# Designing a nanobody against the helical face of bacterial uL29

The target was uL29, a small protein of the large ribosomal subunit in bacteria. The chosen site posed a mixed chemical problem. It lay mostly on helices, where a greasy strip of valine, leucine, methionine and tyrosine was hemmed in by lysines and a few glutamates. A binder therefore had to fill the greasy strip and also find partners for the charges around it, without setting like against like.

Every structure and every verdict below was computed; nothing was measured at the bench, so whether any of these designs binds is unknown.

Target sequence: MAFTKKVKQVYQNMTIEELKKELDKLTKEYISMNIQKSVKAPDNPMKIRNTRRLIALIKTLIREKELGIRK

Starting nanobody: QVQLVQSGGGLVQAGGSLRLSCAASVRISSIFVLGWYRQAPGKQRELVADIFMSDYTRYADSGKGRFTISRDNAKNTVYLQMNRLKPEDTAVYYCHAISIVDPDDEAWGQGTQVTVSS

Predicted structure:
Amino acid sequence: MAFTKKVKQVYQNMTIEELKKELDKLTKEYISMNIQKSVKAPDNPMKIRNTRRLIALIKTLIREKELGIRK
Amino acid sequence: QVQLVQSGGGLVQAGGSLRLSCAASVRISSIFVLGWYRQAPGKQRELVADIFMSDYTRYADSGKGRFTISRDNAKNTVYLQMNRLKPEDTAVYYCHAISIVDPDDEAWGQGTQVTVSS
């Protein structure tokens, strides 16, 4: 669980604007990886899965900050 | 598995400049955060600066205004430019990365000594 705890700590200190920038970049990467996957078997399926997990985490953090919930 | 190879440290007079380099074994576009930490004798390792996939940067107060983190995707390298160095900047500096490919296995560089004499 070291990844989730460390990543959360780093991102929890970001503003909503900063988190939205990271989300946009990761979403573009995720879309690109899925396009490659439909043409050719992926070299590293863990990259695709972990990118999806990171996107989900950032979306949750943005939503919590928008609702005024403390981190 | 990400490997990080550092260079660029050394001895410098107060007021001088150094640039630290950190080359990665994987494309740095696969690394969601890259950063520099430092550890002075008898102190805990502390964040100096990091840079994210969006090119967002953060700086610790101790180096803000004097240090600049940047990356060159073509050279697969991240840099820490340190200006107006002070004796209190004396420490071993470590490059650090967390990769999307293996996020559970954080990567650390070998460390480089920076010594600032008065």

Residues are numbered sequentially along each chain, not by an antibody scheme. In the starting model, the binder's CDR2 did much of the work. F52 lay against the target's V10, Y11, M14 and E22, M53 covered K25 and L26, S54 hydrogen-bonded to E22, and Y56 reached M14 and E18. F32 in CDR1 met V7, Y11 and L54. CDR3 added I98 and E106 near K6, I100 and V101 around K47, and P103 against F3 and N50. This design was the first template. Each candidate changed the current template, and replaced it only if predicted to bind better.

## CDR2 across the greasy strip and its acidic edge

The first candidate carried F52M, in the middle of CDR2. On the matter of F52M, predicted binding was essentially unaffected, and the template stayed. F52 had touched the target's V10, Y11, M14 and E22; M52 kept only V10 and E22. Methionine is still hydrophobic, which may be why the loss of the aromatic ring cost so little here.

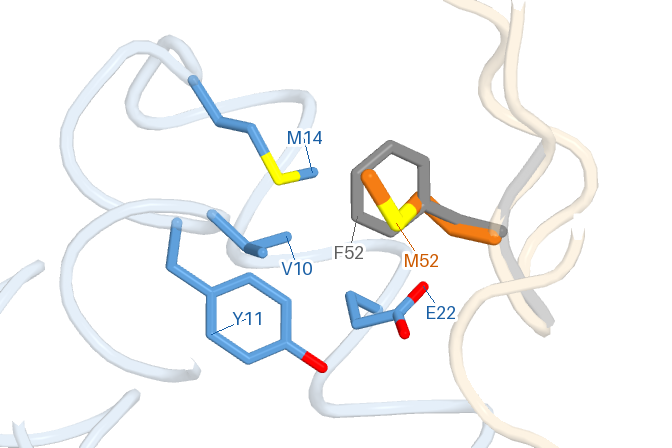
Close-up of F52M, with the old side chain in gray, the new one in orange and target residues V10, Y11, M14 and E22 in blue. Only one of the repeated predictions is pictured each time, with dashes for its possible hydrogen bonds; some don't hold up in repeat predictions, and the text doesn't count them.

The next candidate carried Y56D, at the far end of CDR2. Y56D was predicted to be binding-neutral, and the template was kept. Y56 had packed on the target's M14 and hydrogen-bonded to E18. D56 instead formed a salt bridge with K25, but it also sat close to E22, another acid. The attraction and the repulsion plausibly offset each other.

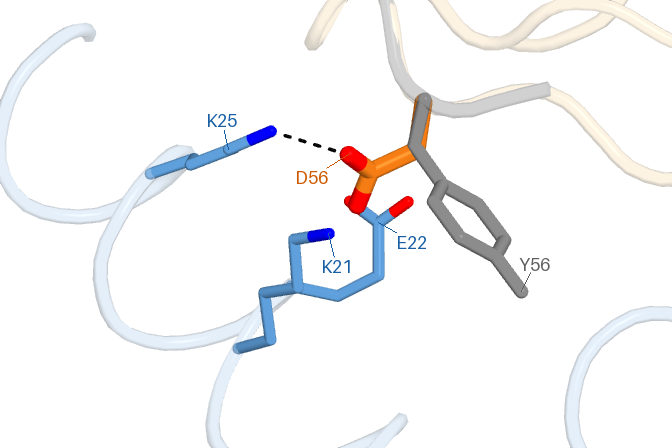
Close-up of Y56D, with the old binder laid onto the new pose and target residues K21, E22 and K25 shown.

## CDR2 and CDR3 changed together

One candidate paired R58Y, at the end of CDR2, with I98V in CDR3. Looking at R58Y with I98V, the predicted binding verdict was unfavorable, and the template did not change. R58 had made only slight contact with the target's V10 and N13, while I98 had packed on K6. The model could not place this candidate reliably, so there were no new contacts to read. Nothing here shows which change did the harm.

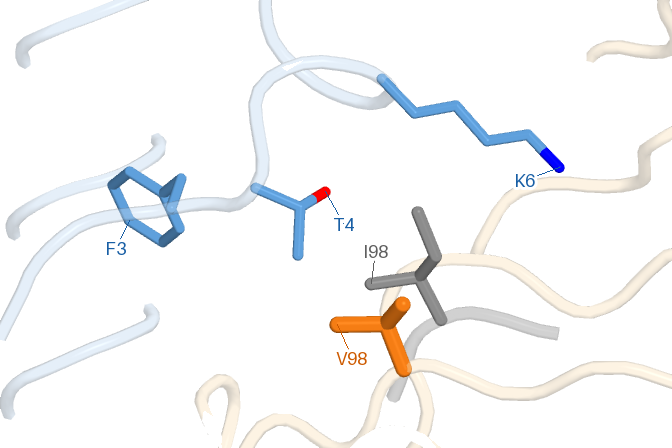
Close-up of I98V in CDR3, with target residues F3, T4 and K6 shown.

Another candidate changed three CDR2 positions: M53K, S54R and Y56D. Together they made predicted binding weaker, and the template stood. M53 had covered the target's K25 and L26, S54 had hydrogen-bonded to E22, and Y56 had met M14 and E18. No trustworthy placement came back for the new side chains. Since Y56D alone had been neutral on this same template, suspicion falls on M53K, S54R or the combination. Both add positive charge beside K21 and K25, a likely source of repulsion.

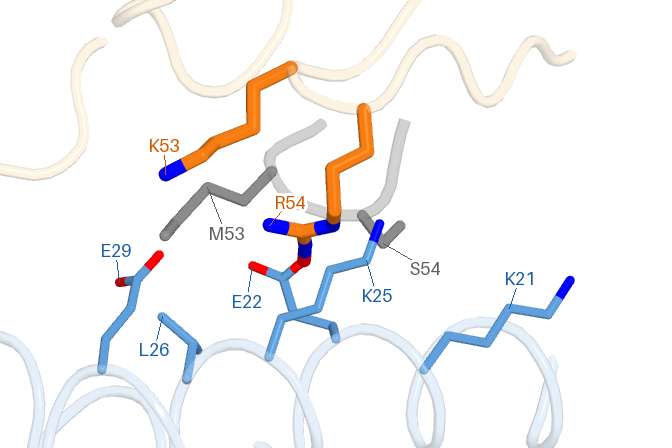
Close-up of M53K and S54R, with target residues K21, E22, K25, L26 and E29 shown.

The following candidate combined S54Q in CDR2 with V101L and D104F in CDR3. On the matter of this trio, predicted binding suffered, and the template was retained. S54 had hydrogen-bonded to the target's E22, V101 had packed on K47, and D104 had only brushed F3. Again the model gave no dependable pose. All three replacements are bulkier than the residues they displaced, so crowding is possible, but the changes were not tested apart.

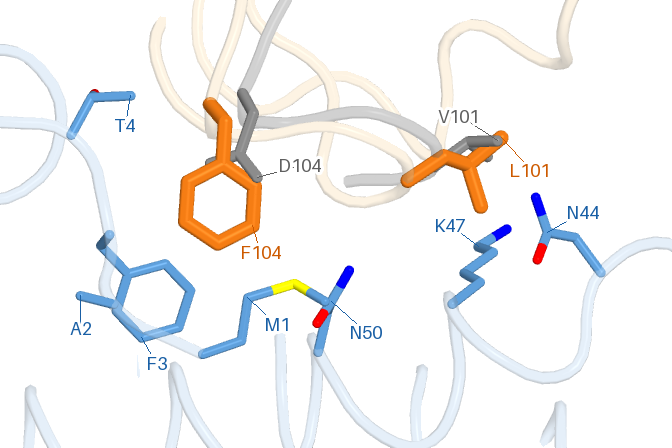
Close-up of V101L and D104F, with target residues M1, A2, F3, T4, N44, K47 and N50 shown.

## CDR1 at position 32

A candidate with F32M in CDR1 and Y56P in CDR2 came next. The pair was predicted to be binding-neutral, so the template remained. F32 had packed on the target's V7, Y11 and L54; M32 kept Y11 and L54. P56 still touched M14 but lost the hydrogen bond to E18, as proline has no polar side chain to offer. Elsewhere, V33 gained contact with V10 and S54 with K25, which may have balanced the losses.

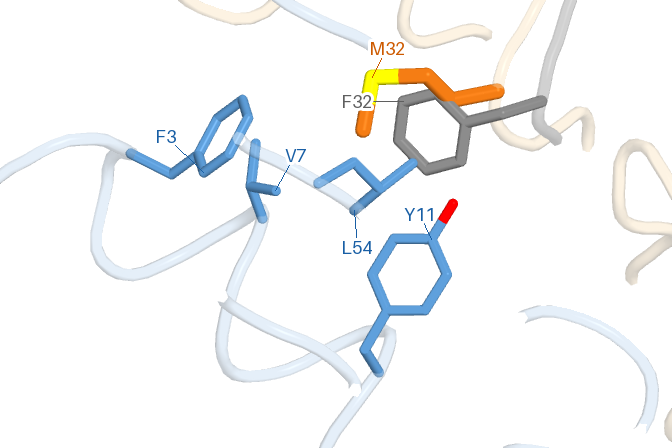
Close-up of F32M, with target residues F3, V7, Y11 and L54 shown.

F32L was then tried alone. Looking at F32L, the predicted binding verdict was favorable, and this candidate became the template. The modelled contacts do not explain why: L32 packed only on the target's L54, giving up V7 and Y11, and I98 lost its contact with K6. R71 no longer sat near the like-charged K25, but the same relief had accompanied neutral candidates. All that can be said is that a smaller, non-aromatic side chain was well tolerated here.

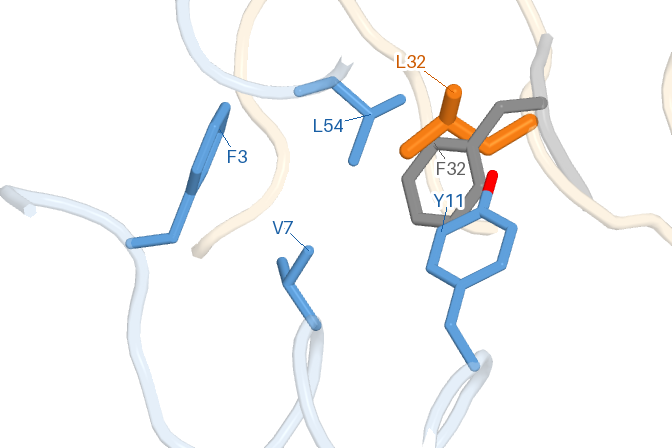
Close-up of F32L, with target residues F3, V7, Y11 and L54 shown.

## CDR2 beside E18, E22 and K25

With L32 in place, a candidate carried Y56N. Y56N made predicted binding stronger, and it was carried forward. Y56 had packed on the target's M14 and hydrogen-bonded to E18. N56 gave up M14 but hydrogen-bonded to the backbone of E18 and to E22, and packed on E18 and K21. A small, polar, uncharged side chain probably suits this acidic edge, because it can bond to the glutamates without the repulsion an aspartate would meet.

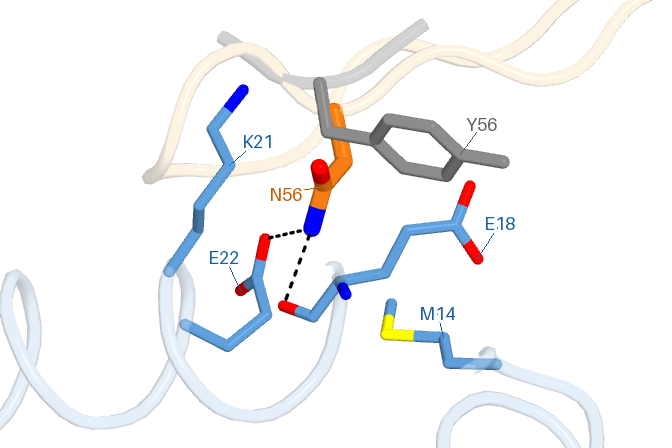
Close-up of Y56N, with target residues M14, E18, K21 and E22 shown.

The next candidate joined M53I in CDR2 to V101S in CDR3. On the matter of M53I with V101S, predicted binding improved, and both changes entered the template. I53 held the same target neighbors as M53, K25 and L26. V101 had packed on N44 and K47; S101 hydrogen-bonded to N44 instead, and its backbone kept a bond to N50. Swapping a greasy side chain for a polar one beside an asparagine is a sensible match, but the gain belongs to the pair.

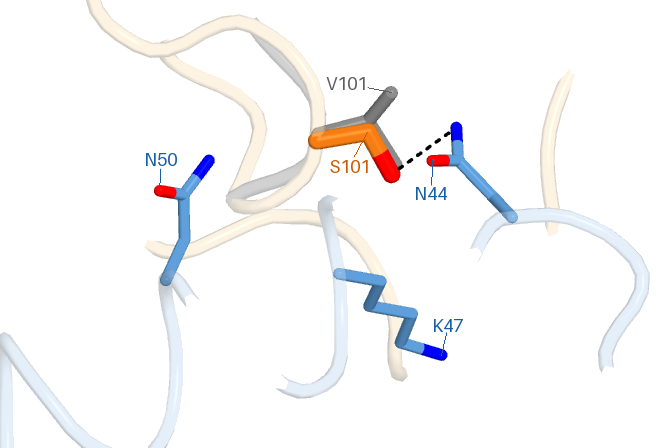
Close-up of V101S, with target residues N44, K47 and N50 shown.

A candidate then combined S29K and L32I in CDR1 with N56Y in CDR2. This set was predicted to be a large loss for binding, and the template was unchanged. K29 made only slight contact with the target's E29, and I32 packed on Y11 as well as L54. Y56 returned to M14 and E18, losing the bond to E22, and E106 lost its salt bridge with K6. Losing those polar partners may have contributed, though three changes were in play.

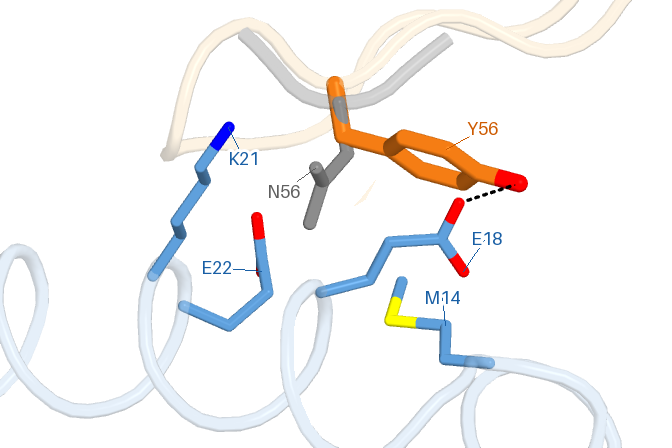
Close-up of N56Y in the candidate that also carried S29K and L32I, with target residues M14, E18, K21 and E22 shown.

N56Y was also tested by itself. Looking at N56Y alone, the predicted binding verdict was strongly unfavorable, and the template kept N56. Y56 again exchanged the bonds to E22 and the E18 backbone for packing on the target's M14 and a bond to E18. In CDR3, the backbone bond from S101 to N50 and the bond from D104 to the T4 backbone also vanished. This one change was enough for a large predicted loss, consistent with a need for a compact polar group here.

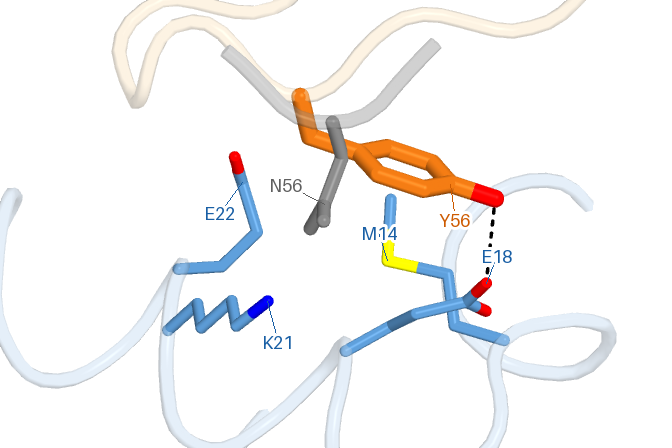
Close-up of N56Y as a single change, with target residues M14, E18, K21 and E22 shown.

## CDR3 at position 100, with changes in CDR1 and CDR2

I100L, in CDR3, came next as a single change. I100L made predicted binding no different, and the template was left alone. I100 had packed on the target's K47, N50 and L54; L100 packed on L26 and K47, and kept its backbone hydrogen bond to N50. The two side chains are equally greasy and similar in size, which fits the even result.

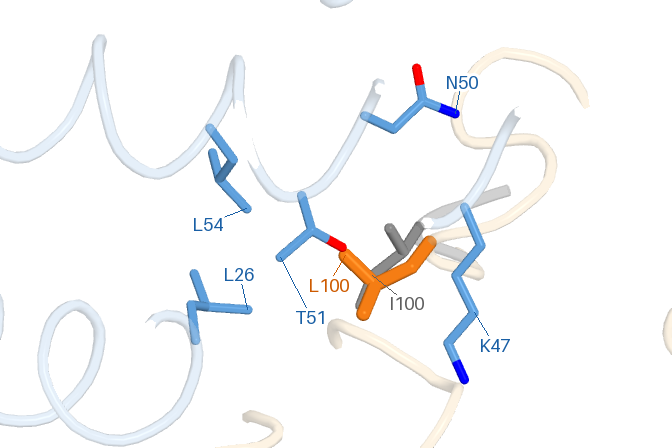
Close-up of I100L as a single change, with target residues L26, K47, N50, T51 and L54 shown.

Another candidate paired L32F in CDR1 with S54A in CDR2. On the matter of L32F with S54A, predicted binding suffered, and neither change was kept. F32 touched more of the target than L32 had, reaching V7, V10 and Y11 as well as L54. A54 packed on K25 and L26 but lost the hydrogen bond to E22, which alanine's side chain cannot make. That loss may have mattered, but the two changes were not separated.

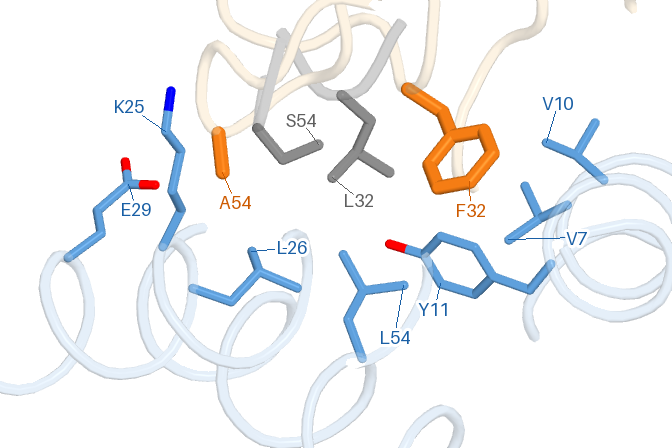
Close-up of L32F and S54A, with target residues V7, V10, Y11, K25, L26, E29 and L54 shown.

S30D in CDR1 was then combined with I100L. The pair was predicted to be binding-neutral, so the template stayed. S30 had hydrogen-bonded to the target's K47; D30 made a salt bridge with that same lysine. L100 behaved as it had alone. Trading one polar contact with K47 for another may simply have added little.

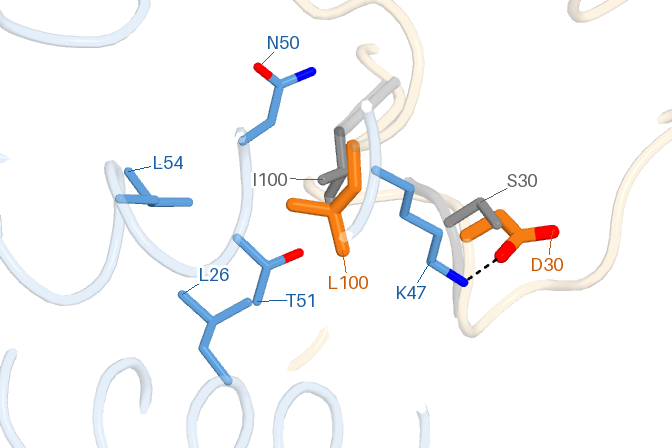
Close-up of S30D and I100L, with target residues L26, K47, N50, T51 and L54 shown.

The next candidate carried L34M in CDR1, F52W in CDR2 and I100L in CDR3. Looking at this trio, the predicted binding verdict was favorable, and all three changes entered the template. F52 had packed on the target's V10, M14 and E22; W52 covered those plus V7 and Y11. Position 34 made no steady target contact before or after, and I100L alone had been neutral. The larger aromatic surface of W52 is therefore a plausible source of the gain, though L34M or a joint effect cannot be excluded.

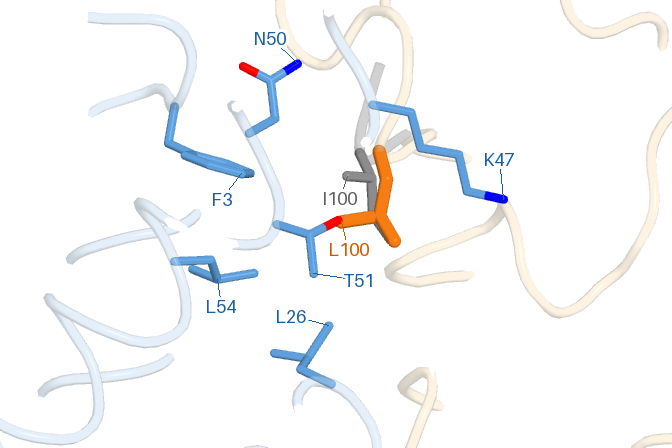
Close-up of I100L in the candidate that also carried L34M and F52W, with target residues F3, L26, K47, N50, T51 and L54 shown.

## CDR2 at position 53

I53M was tried alone on that template. I53M made predicted binding weaker, and I53 was kept. M53 packed on the target's K25 and L26, just as I53 had. Nearby, L32 lost its contact with F3, while I98 and D104 regained contacts with V7 and T4. These shifts do not clearly explain the loss.

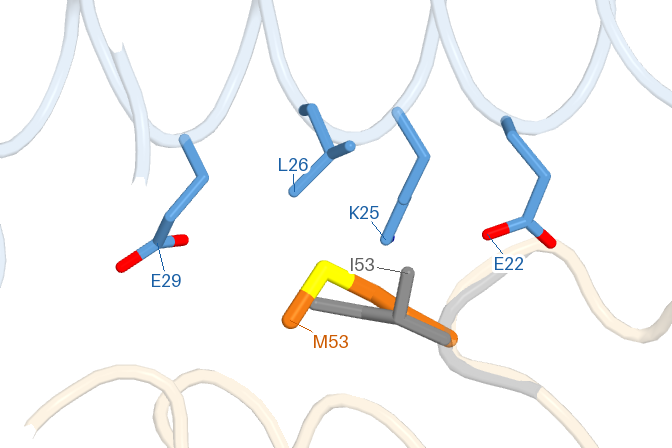
Close-up of I53M, with target residues E22, K25, L26 and E29 shown.

## The design that stood at the end

The best design was the one that brought in L34M, F52W and I100L on top of F32L, Y56N, M53I and V101S. It was predicted to bind far better than the starting nanobody, with a confidently modelled interface.

Final nanobody: QVQLVQSGGGLVQAGGSLRLSCAASVRISSILVMGWYRQAPGKQRELVADIWISDNTRYADSGKGRFTISRDNAKNTVYLQMNRLKPEDTAVYYCHAISLSDPDDEAWGQGTQVTVSS

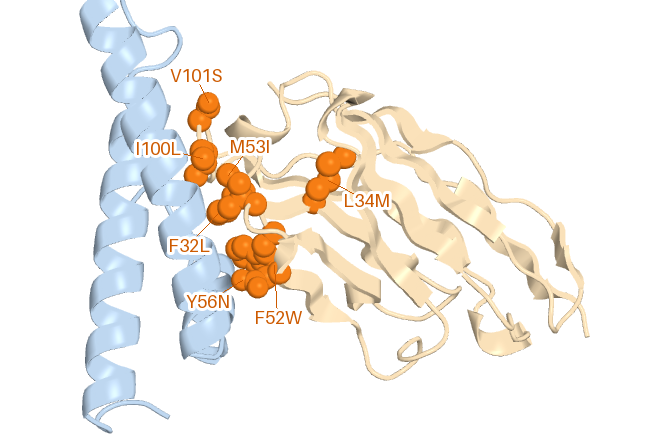
The whole final complex, with the target in pale blue, the binder in pale orange and the side chains that differ from the start as orange spheres.

## What this target wants from a binder

The predictions favor a CDR2 that mixes greasy and polar side chains. Position 52 wants a broad hydrophobic group over V7, V10, Y11 and M14: tryptophan appeared in the best design, though never alone, and methionine was merely tolerated. Position 53 favors isoleucine against K25 and L26; going back to methionine cost predicted binding.

Position 56 gave the clearest lesson. Asparagine, bonding to E18 and E22, was favored, and tyrosine in its place brought a large predicted loss. Aspartate was only neutral in the original setting. At position 54, serine is the safe choice for its bonds to E22: arginine, glutamine and alanine all appeared in weaker candidates, though always with other changes.

In CDR1, leucine at 32 was favored over the original phenylalanine, for reasons the contacts leave open. Serine or aspartate at 30 can serve K47. In CDR3, isoleucine and leucine were interchangeable at 100, and serine at 101 suits N44, though its gain was shared with M53I. P103, against A2, F3 and N50, and E106, paired with K6, were never varied and are best left alone until tested.

What to avoid, on these predictions, is tyrosine at 56 and, more tentatively, added positive charge facing K21 and K25 or extra bulk at 54, 101 and 104. More contact was not reliably better: a side chain that matched its neighbors' polarity often counted for more than one that touched more of them.